# Nanobody design against a trigger factor C-terminal domain-containing protein

The target is a trigger factor C-terminal domain-containing protein from Candidatus Nomurabacteria.

Target sequence: MSNDIKNLSVDEMVDQFISQLVVEAEMDKDLEEDVLNQLKSDLRERLENRINAVILSQISENKLEEFEKLLNTGDKNTTQAFCSENIPNLNELIASEFLEFRNRYISQLK

Starting nanobody, numbered sequentially along its chain: QVQLQESGGGLVQPGGSLRLSCAASGLTSRINSMSWYRQAPGKERELVATTSNIVGSTQYADSVKGRFTISRDNAKNTVSLQMNSLKPEDTAVYYCNLKVFRRSGSEDYWGQGTQVTVSS

A model of the two together, with the target as the first chain:
């Protein structure tokens, strides 16, 4: 039995969510592939913007300088680890953003 | 205040290469996404490539995957787009976009654009 545990990065969670959302909305059946991929890209950008805003709102003021230094390194793994250490409910916050985003998107289709 | 300077556009033969660069100045926060968009005459502006320093995988339009590479220097707030195997359909004005995340919301900044012409 494998003891490997795959941890999904925030980026991987967003990708998985967007893929599931377009299938739930049946856009994968209604759109040509290039149009579908553009839609997924637009949705991804909007969702990523919301998540980045949440992360920024949760980093304490006295940690912002350290956070900005990490961002300057370009090492996303270290940056994401910092966020996990300093935002203890990050996954719950992201899940709430996903649910709200889904509900808003599905509502617009009606 | 925040200003974007694009460079690197021009005229190139099909199959050729260009490297676009965009430098941001006047930026007080480094929490941002940097992207390249393009707009061909009579068409809507479309995303070409994007990358972020927090959340946001590097993404490419399907039409440029494998040919274009976005890269960024976060210390200098500079983003580049290496464009290889250029085709006439890549002809467009290319715009640099910077989205800055602040506690009060996000702000978009756009460059003036740089013309890329791929002549058959």
């Amino acid at each position: 039995m494998s003891n490997d545990i795959k941890n999904l990065s925030v980026d991987e969670m967003v990708d998985q969510f967007i893929s599931q959302l377009v299938v739930e909305a049946e856009m994968d059946k209604d759109l040509e592939e290039d149009v579908l991929n553009q839609l997924k890209s637009d949705l991804r950008e909007r969702l990523e913007n919301r998540i980045n805003a949440v992360i920024l709102s949760q980093i304490s003021e006295n940690k912002l300088e350290e956070f900005e230094k990490l961002l300057n390194t370009g090492d996303k793994n270290t940056t994401q680890a910092f966020c996990s250490e300093n935002i203890p409910n990050l996954n719950e916050l992201i899940a709430s953003e996903f649910l709200e985003f889904r509900n808003r998107y599905i509502s617009q289709l009606k | 205040q925040v200003q974007l300077q694009e460079s690197g556009g021009g005229l190139v033969q099909p199959g050729g290469s260009l490297r676009l660069s965009c430098a941001a100045s006047g930026l007080t926060s480094r929490i941002n996404s940097m992207s390249w968009y393009r707009q061909a005459p009579g068409k809507e502006r479309e995303l070409v490539a994007t990358t972020s320093n927090i959340v946001g995988s590097t993404q490419y339009a399907d039409s440029v995957k494998g040919r274009f590479t976005i890269s960024r220097d976060n210390a200098k707030n500079t983003v580049s787009l290496q464009m290889n195997s250029l085709k006439p359909e890549d002809t467009a004005v290319y715009y640099c976009n910077l989205k800055v995340f602040r506690r009060s919301g996000s702000e978009d900044y756009w460059g003036q654009g740089t013309q890329v012409t791929v002549s058959s």

All structures and binding effects described here are computed, and none is measured.

## Outer contacts of CDR1 and CDR2

Problem: Round 1 mutates the binder's Arg30 to Tyr in CDR1. Can a ring stand in for arginine?

Solution: The variant ranks worse. Arg30 hydrogen-bonds to and rests against target Asn72, whereas the tyrosine variant yields no reliable pose, leaving the cause uncertain. Arg30 stays.

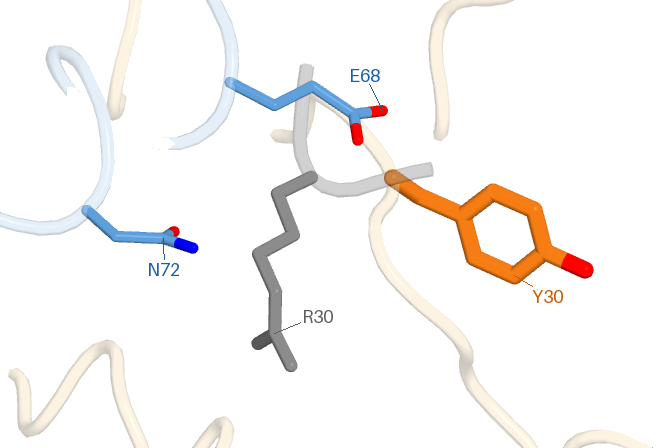
Arg30 to Tyr near target Glu68 and Asn72, with the old side chain gray, the new one orange and target residues blue. Only one of the repeated predictions is pictured each time, with dashes for its possible hydrogen bonds; the description keeps to bonds found in a majority of the models.

Problem: What does shortening the binder's Gln59 to Asn in CDR2 do in round 2?

Solution: The ranking is essentially unchanged. Packing against target Arg44 becomes a hydrogen bond, while binder Arg30 and Ile54 lose packing with target Asn72 and Phe67, respectively. These changes may cancel, and Gln59 remains.

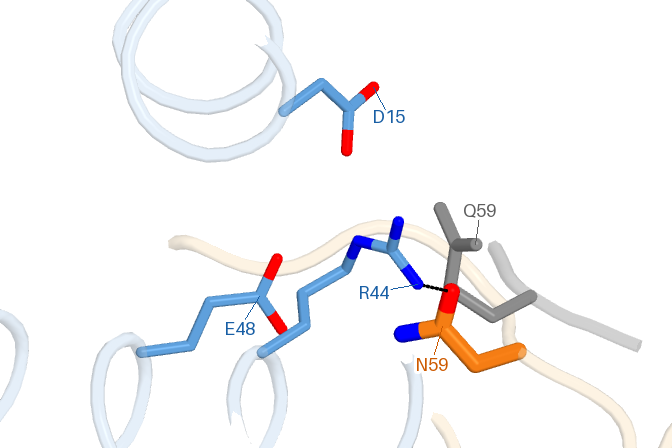
Gln59 to Asn near target Asp15, Arg44 and Glu48.

Problem: Round 3 changes the binder's Ser57 to Gly, also in CDR2. What follows from removing a side chain?

Solution: The predicted effect is positive. Serine lies against target Asp11, while glycine only grazes Asp11 and Lys76. Binder Ile54 also loses target Ile55, and binder Gly56 its backbone hydrogen bond to target Lys76. The contacts do not explain the gain, though glycine may ease the loop's turn. Gly57 joins the parent sequence.

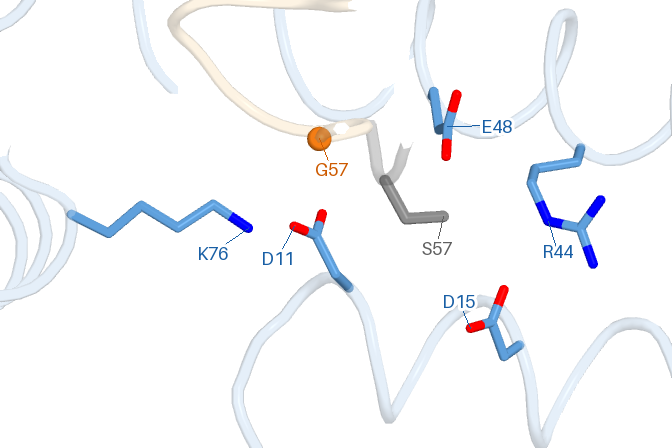
Ser57 to Gly near target Asp11, Arg44 and Lys76.

## The loops along the target's Asn49 helix

Problem: In round 4, what comes of adding a hydroxyl in CDR3, with the binder's Phe101 to Tyr?

Solution: The mutation is predicted to stabilize the complex. Both rings lie against target Asn49 and Asn52, and binder Asn53 gains a hydrogen bond to target Asn72. A more polar ring may suit these amide neighbors, although the hydroxyl shows no bond of its own. Tyr101 is kept.

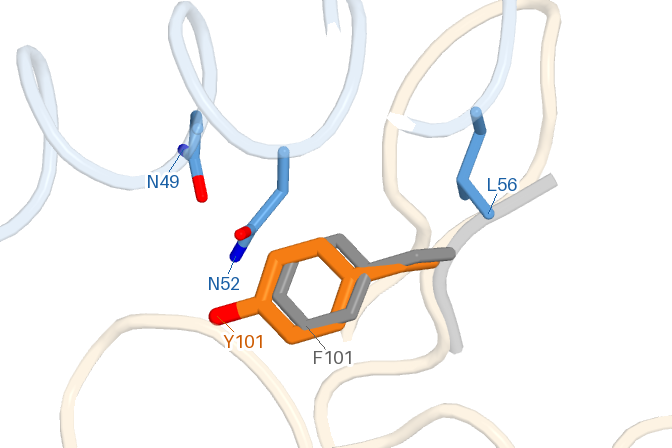
Phe101 to Tyr near target Asn49, Asn52 and Leu56.

Problem: Round 5 combines the binder's Ser52 to Pro in CDR2 with Arg103 to Leu in CDR3. How does the pair fare?

Solution: It ranks far better. Ser52 has no steady partner in the parent sequence, but proline settles against target Gly74. Arg103 touches target Leu56 and Leu64 and hydrogen-bonds to the backbone of Leu56 and Ile59. Leucine instead covers target Ala53, Val54 and Ser57, with a backbone hydrogen bond to Arg50.

The pose shifts, bringing binder Arg30 against target Leu64 and Glu65, while binder Asn53 trades its bond to target Asn72 for a backbone bond to Lys76. This round cannot divide the credit, and both mutations carry forward.

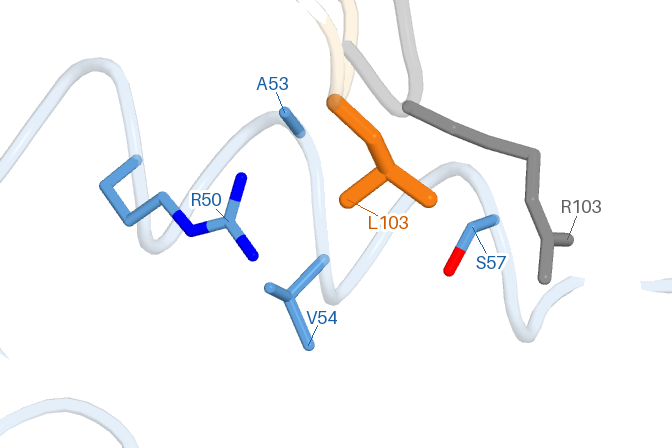
Arg103 to Leu near target Arg50, Ala53, Val54 and Ser57, with the old binder laid onto the new pose.

Problem: Round 6 returns the binder's Tyr101 to Phe. Does the hydroxyl matter in the shifted pose?

Solution: The predicted effect is strongly negative. Tyrosine spans target Asn49, Asn52, Ala53 and Leu56, but phenylalanine retains only Asn52. Binder Ile54 and Gly56 lose their backbone bonds to target Lys76, and a new hydrogen bond from binder Tyr37 to target Glu45 does not compensate. The hydroxyl may help seat the ring, and Tyr101 stays.

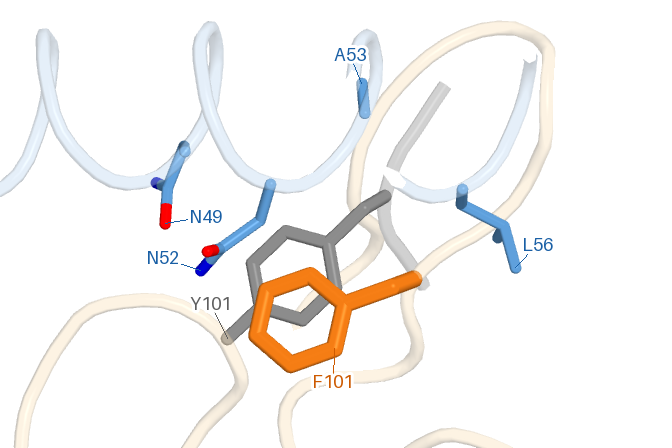
Tyr101 to Phe near target Asn49, Asn52, Ala53 and Leu56.

## CDR2 and neighboring CDR1

Problem: Round 7 mutates the binder's Ile54 to Leu in CDR2. Are the two isomers interchangeable?

Solution: Leucine ranks far worse. Isoleucine nestles among target Asn52, Ile55, Leu56, Phe67 and Leu71, with a backbone bond to Lys76. Leucine reaches only Leu56 and Glu68, and the pose moves, costing binder Arg30 and Pro52 packing contacts. This largely hydrophobic patch seems sensitive to where the side chain branches. Ile54 is retained.

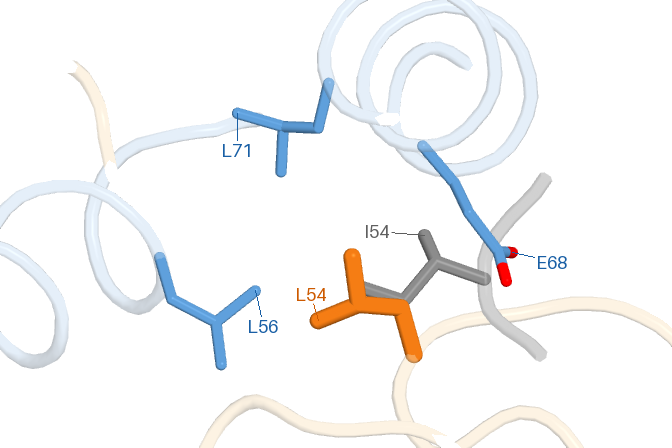
Ile54 to Leu near target Leu56, Glu68 and Leu71, with the old binder laid onto the new pose.

Problem: What happens in round 8, with the binder's Arg30 to Asn in CDR1 and Gly56 to Gln in CDR2?

Solution: The pair is predicted to destabilize the complex greatly. Arg30 lies along target Leu64, Glu65 and Glu68, forming a salt bridge with Glu68, and Gly56 makes backbone bonds to target Asp11 and Lys76. The variant docks differently, with Asn30 just brushing target Asn49 and Gln56 contacting target Glu68. Lost charge, added bulk or both could be responsible. Neither mutation is kept.

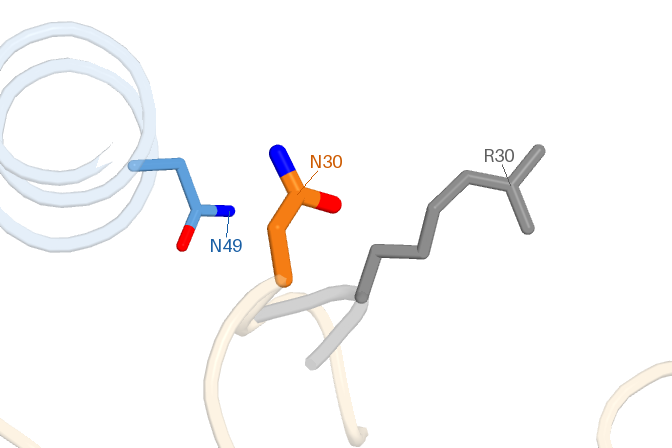
Arg30 to Asn near target Asn49, with the old binder laid onto the new pose.

Problem: Round 9 changes the binder's Asn53 to Arg. How does a positive charge fare in CDR2?

Solution: This variant ranks better. Asparagine's backbone bond to target Lys76 gives way to a salt bridge with target Glu48, and binder Val55 gains packing against target Asn52. The charge pair plausibly outweighs the further loss of Lys76 bonds from binder Ile54 and Gly56. Arg53 enters the parent sequence.

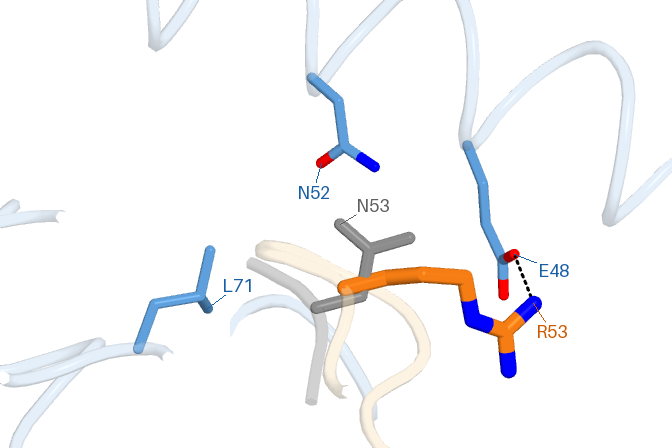
Asn53 to Arg near target Glu48, Asn52 and Leu71.

## The target surface around Ala53 and Ser57

Problem: Round 10 reverts the binder's Leu103 to Arg. What does arginine do in this setting?

Solution: It ranks far worse. Arginine forms a salt bridge with target Glu61 and hydrogen-bonds to the backbone of Leu56, Ser57 and Ile59, but gives up leucine's contacts with Arg50, Ala53 and Val54. Binder Arg30 slips off target Leu64 and Glu65, and binder Asp108 nears the like-charged target Glu45. Extra polar bonds apparently cannot repay these changes, so Leu103 stays.

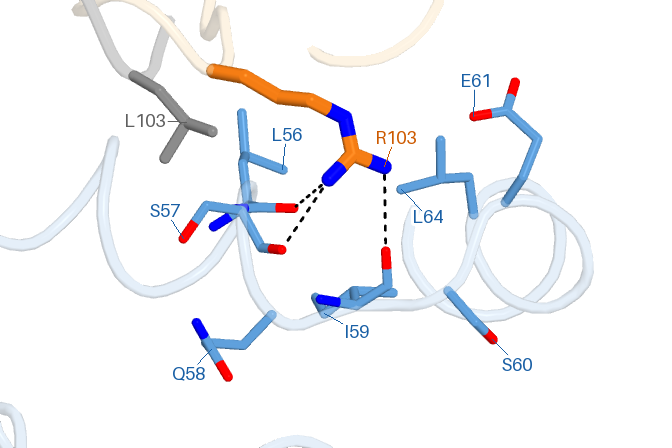
Leu103 to Arg near target Leu56, Ser57, Ile59 and Glu61, with the old binder laid onto the new pose.

Problem: What about a neutral polar side chain, the binder's Leu103 to Gln, in round 11?

Solution: The predicted effect is again strongly negative. Glutamine touches target Leu56 and Ser57 but leaves Arg50, Ala53 and Val54. The same Arg30 losses and Asp108 repulsion appear in the binder, suggesting that polarity or length, more than charge, is the trouble. The parent sequence keeps leucine.

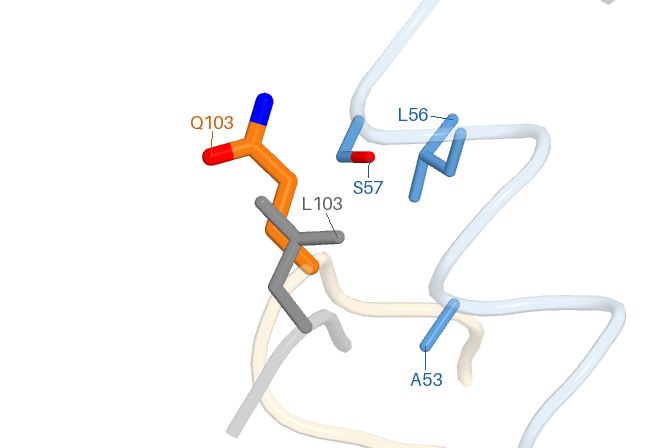
Leu103 to Gln near target Ala53, Leu56 and Ser57, with the old binder laid onto the new pose.

## Packing across CDR2 and CDR3

Problem: Round 12 pairs the binder's Pro52 to Ser with Tyr101 to Phe. What does this double reversion do?

Solution: It ranks far worse. The binder adopts another pose, in which position 52 leaves target Leu71 and Gly74 to hydrogen-bond with Glu68. The ring at 101 abandons target Asn49 and Ala53, keeping Asn52 and adding Ile55, Phe67, Thr79 and Cys83. Neither mutation can be singled out here, and both are dropped.

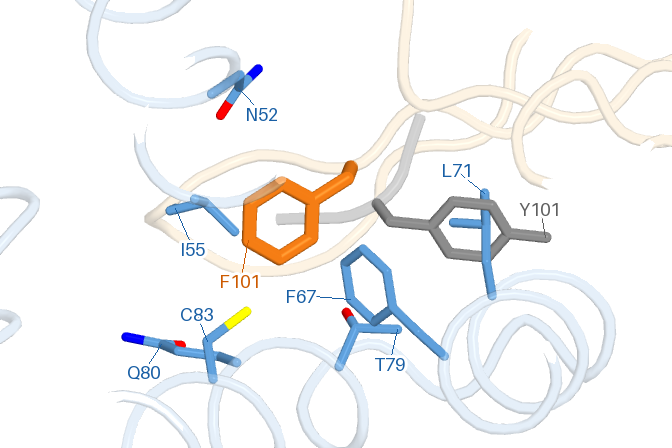
Tyr101 to Phe near target Asn52, Ile55, Phe67, Thr79 and Cys83, with the old binder laid onto the new pose.

Problem: How does the binder's Pro52 to Ser fare alone, in round 13?

Solution: A large destabilization is predicted. Proline rests on target Leu71 and Gly74, while the serine variant has no dependable pose. Proline may supply both a nonpolar surface and rigidity for CDR2, and it remains.

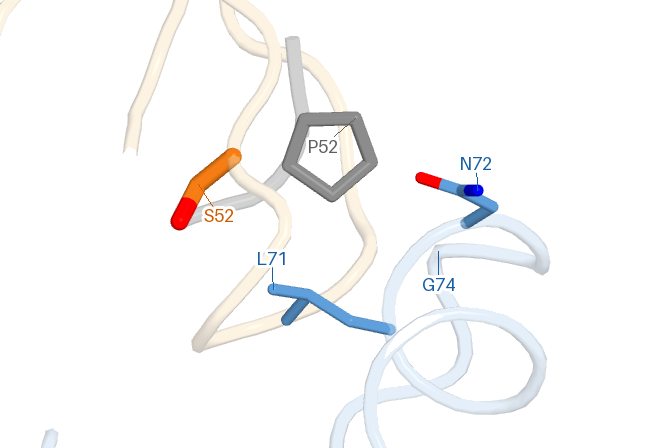
Pro52 to Ser near target Leu71, Asn72 and Gly74, with the variant laid onto the earlier design's pose.

Problem: Round 14 mutates the binder's Tyr101 to Met. Can a flexible chain replace the ring?

Solution: Methionine ranks worse. It keeps tyrosine's contacts with target Asn52 and Ala53 but misses Asn49. Since phenylalanine also falls short, the preference is probably for a ring with a polar tip. Tyr101 is retained.

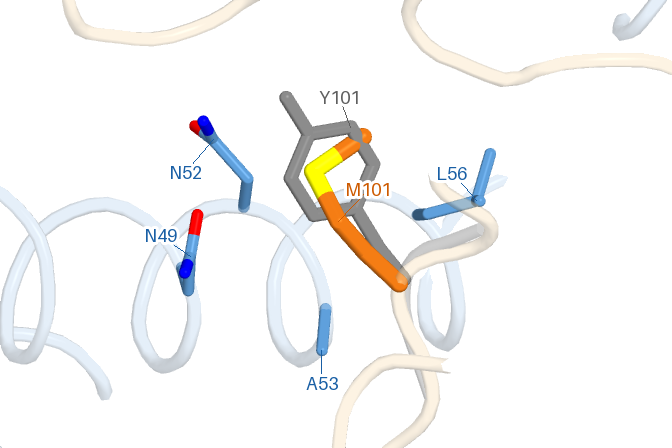
Tyr101 to Met near target Asn49, Asn52, Ala53 and Leu56.

Problem: What does another positive charge in CDR2, the binder's Val55 to Arg, bring in round 15?

Solution: The predicted effect is strongly negative. Valine fits against target Val10, Asp11 and Asn52, with a backbone bond to Asn52. No trustworthy pose emerges for arginine, which may be too bulky despite the nearby acid. Val55 stays.

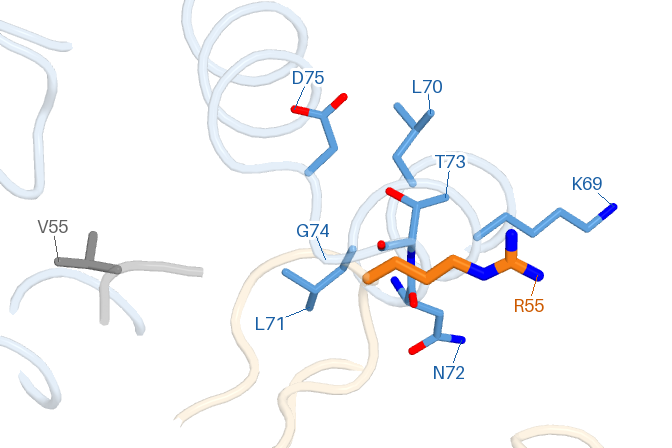
Val55 to Arg with target Lys69 through Asp75 drawn and the variant laid onto the earlier design's pose.

Problem: Round 16 trims the binder's Leu103 to Val. How much does size matter here?

Solution: The ranking is about the same. Valine preserves the backbone bond to target Arg50 and the packing on Ala53, while losing Val54 and Ser57. The preserved pair thus seems to matter most. Leu103 remains.

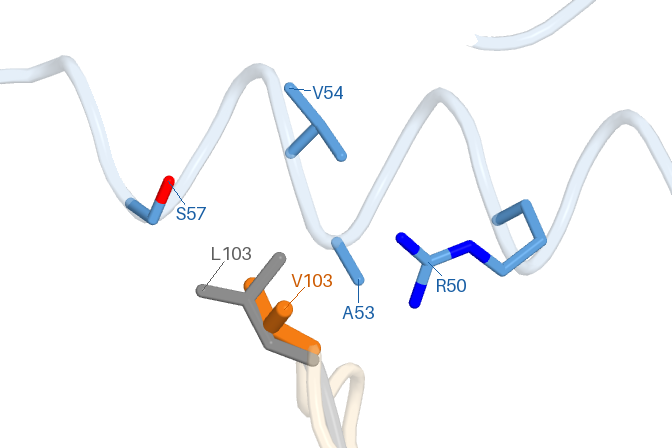
Leu103 to Val near target Arg50, Ala53, Val54 and Ser57.

## The whole interface

The best design is the parent sequence from round 9, carrying Ser52 to Pro, Asn53 to Arg, Ser57 to Gly, Phe101 to Tyr and Arg103 to Leu. It ranks far better than the start, with a confidently predicted interface.

Its sequence: QVQLQESGGGLVQPGGSLRLSCAASGLTSRINSMSWYRQAPGKERELVATTPRIVGGTQYADSVKGRFTISRDNAKNTVSLQMNSLKPEDTAVYYCNLKVYRLSGSEDYWGQGTQVTVSS

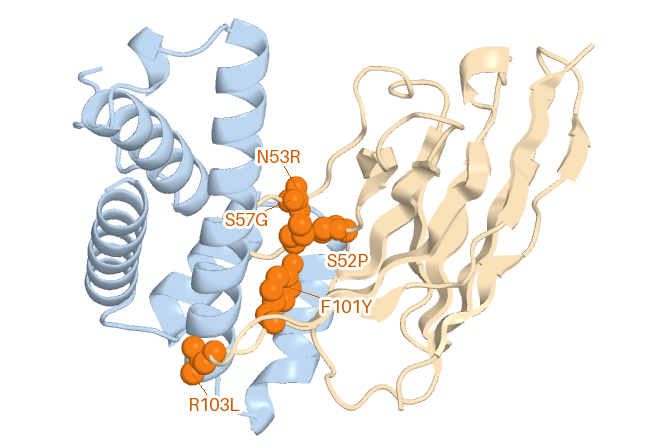
The final complex, with the target pale blue, the binder pale orange and side chains that differ from the start as orange spheres.

The predictions favor a closely fitted, nonpolar center in the binder's CDR2: Pro52 on target Leu71 and Gly74, Ile54 against target Ile55, Phe67 and Leu71, and compact Val55 beside target Val10. Binder Ile31 adds packing on target Leu56 and Phe67, and glycines occupy binder positions 56 and 57, though neither 31 nor 56 is tested alone.

In CDR3, they favor Tyr101 against target Asn49, Asn52 and Ala53, and leucine or valine at 103 over target Ala53. Around this center, binder Arg30, Arg53 and the untested Lys99 pair with target Glu68, Glu48 and Glu45, respectively.

The predictions disfavor tyrosine at binder position 30, serine at 52, leucine at 54, arginine at 55, phenylalanine or methionine at 101, and long polar side chains at 103, even when these add hydrogen bonds.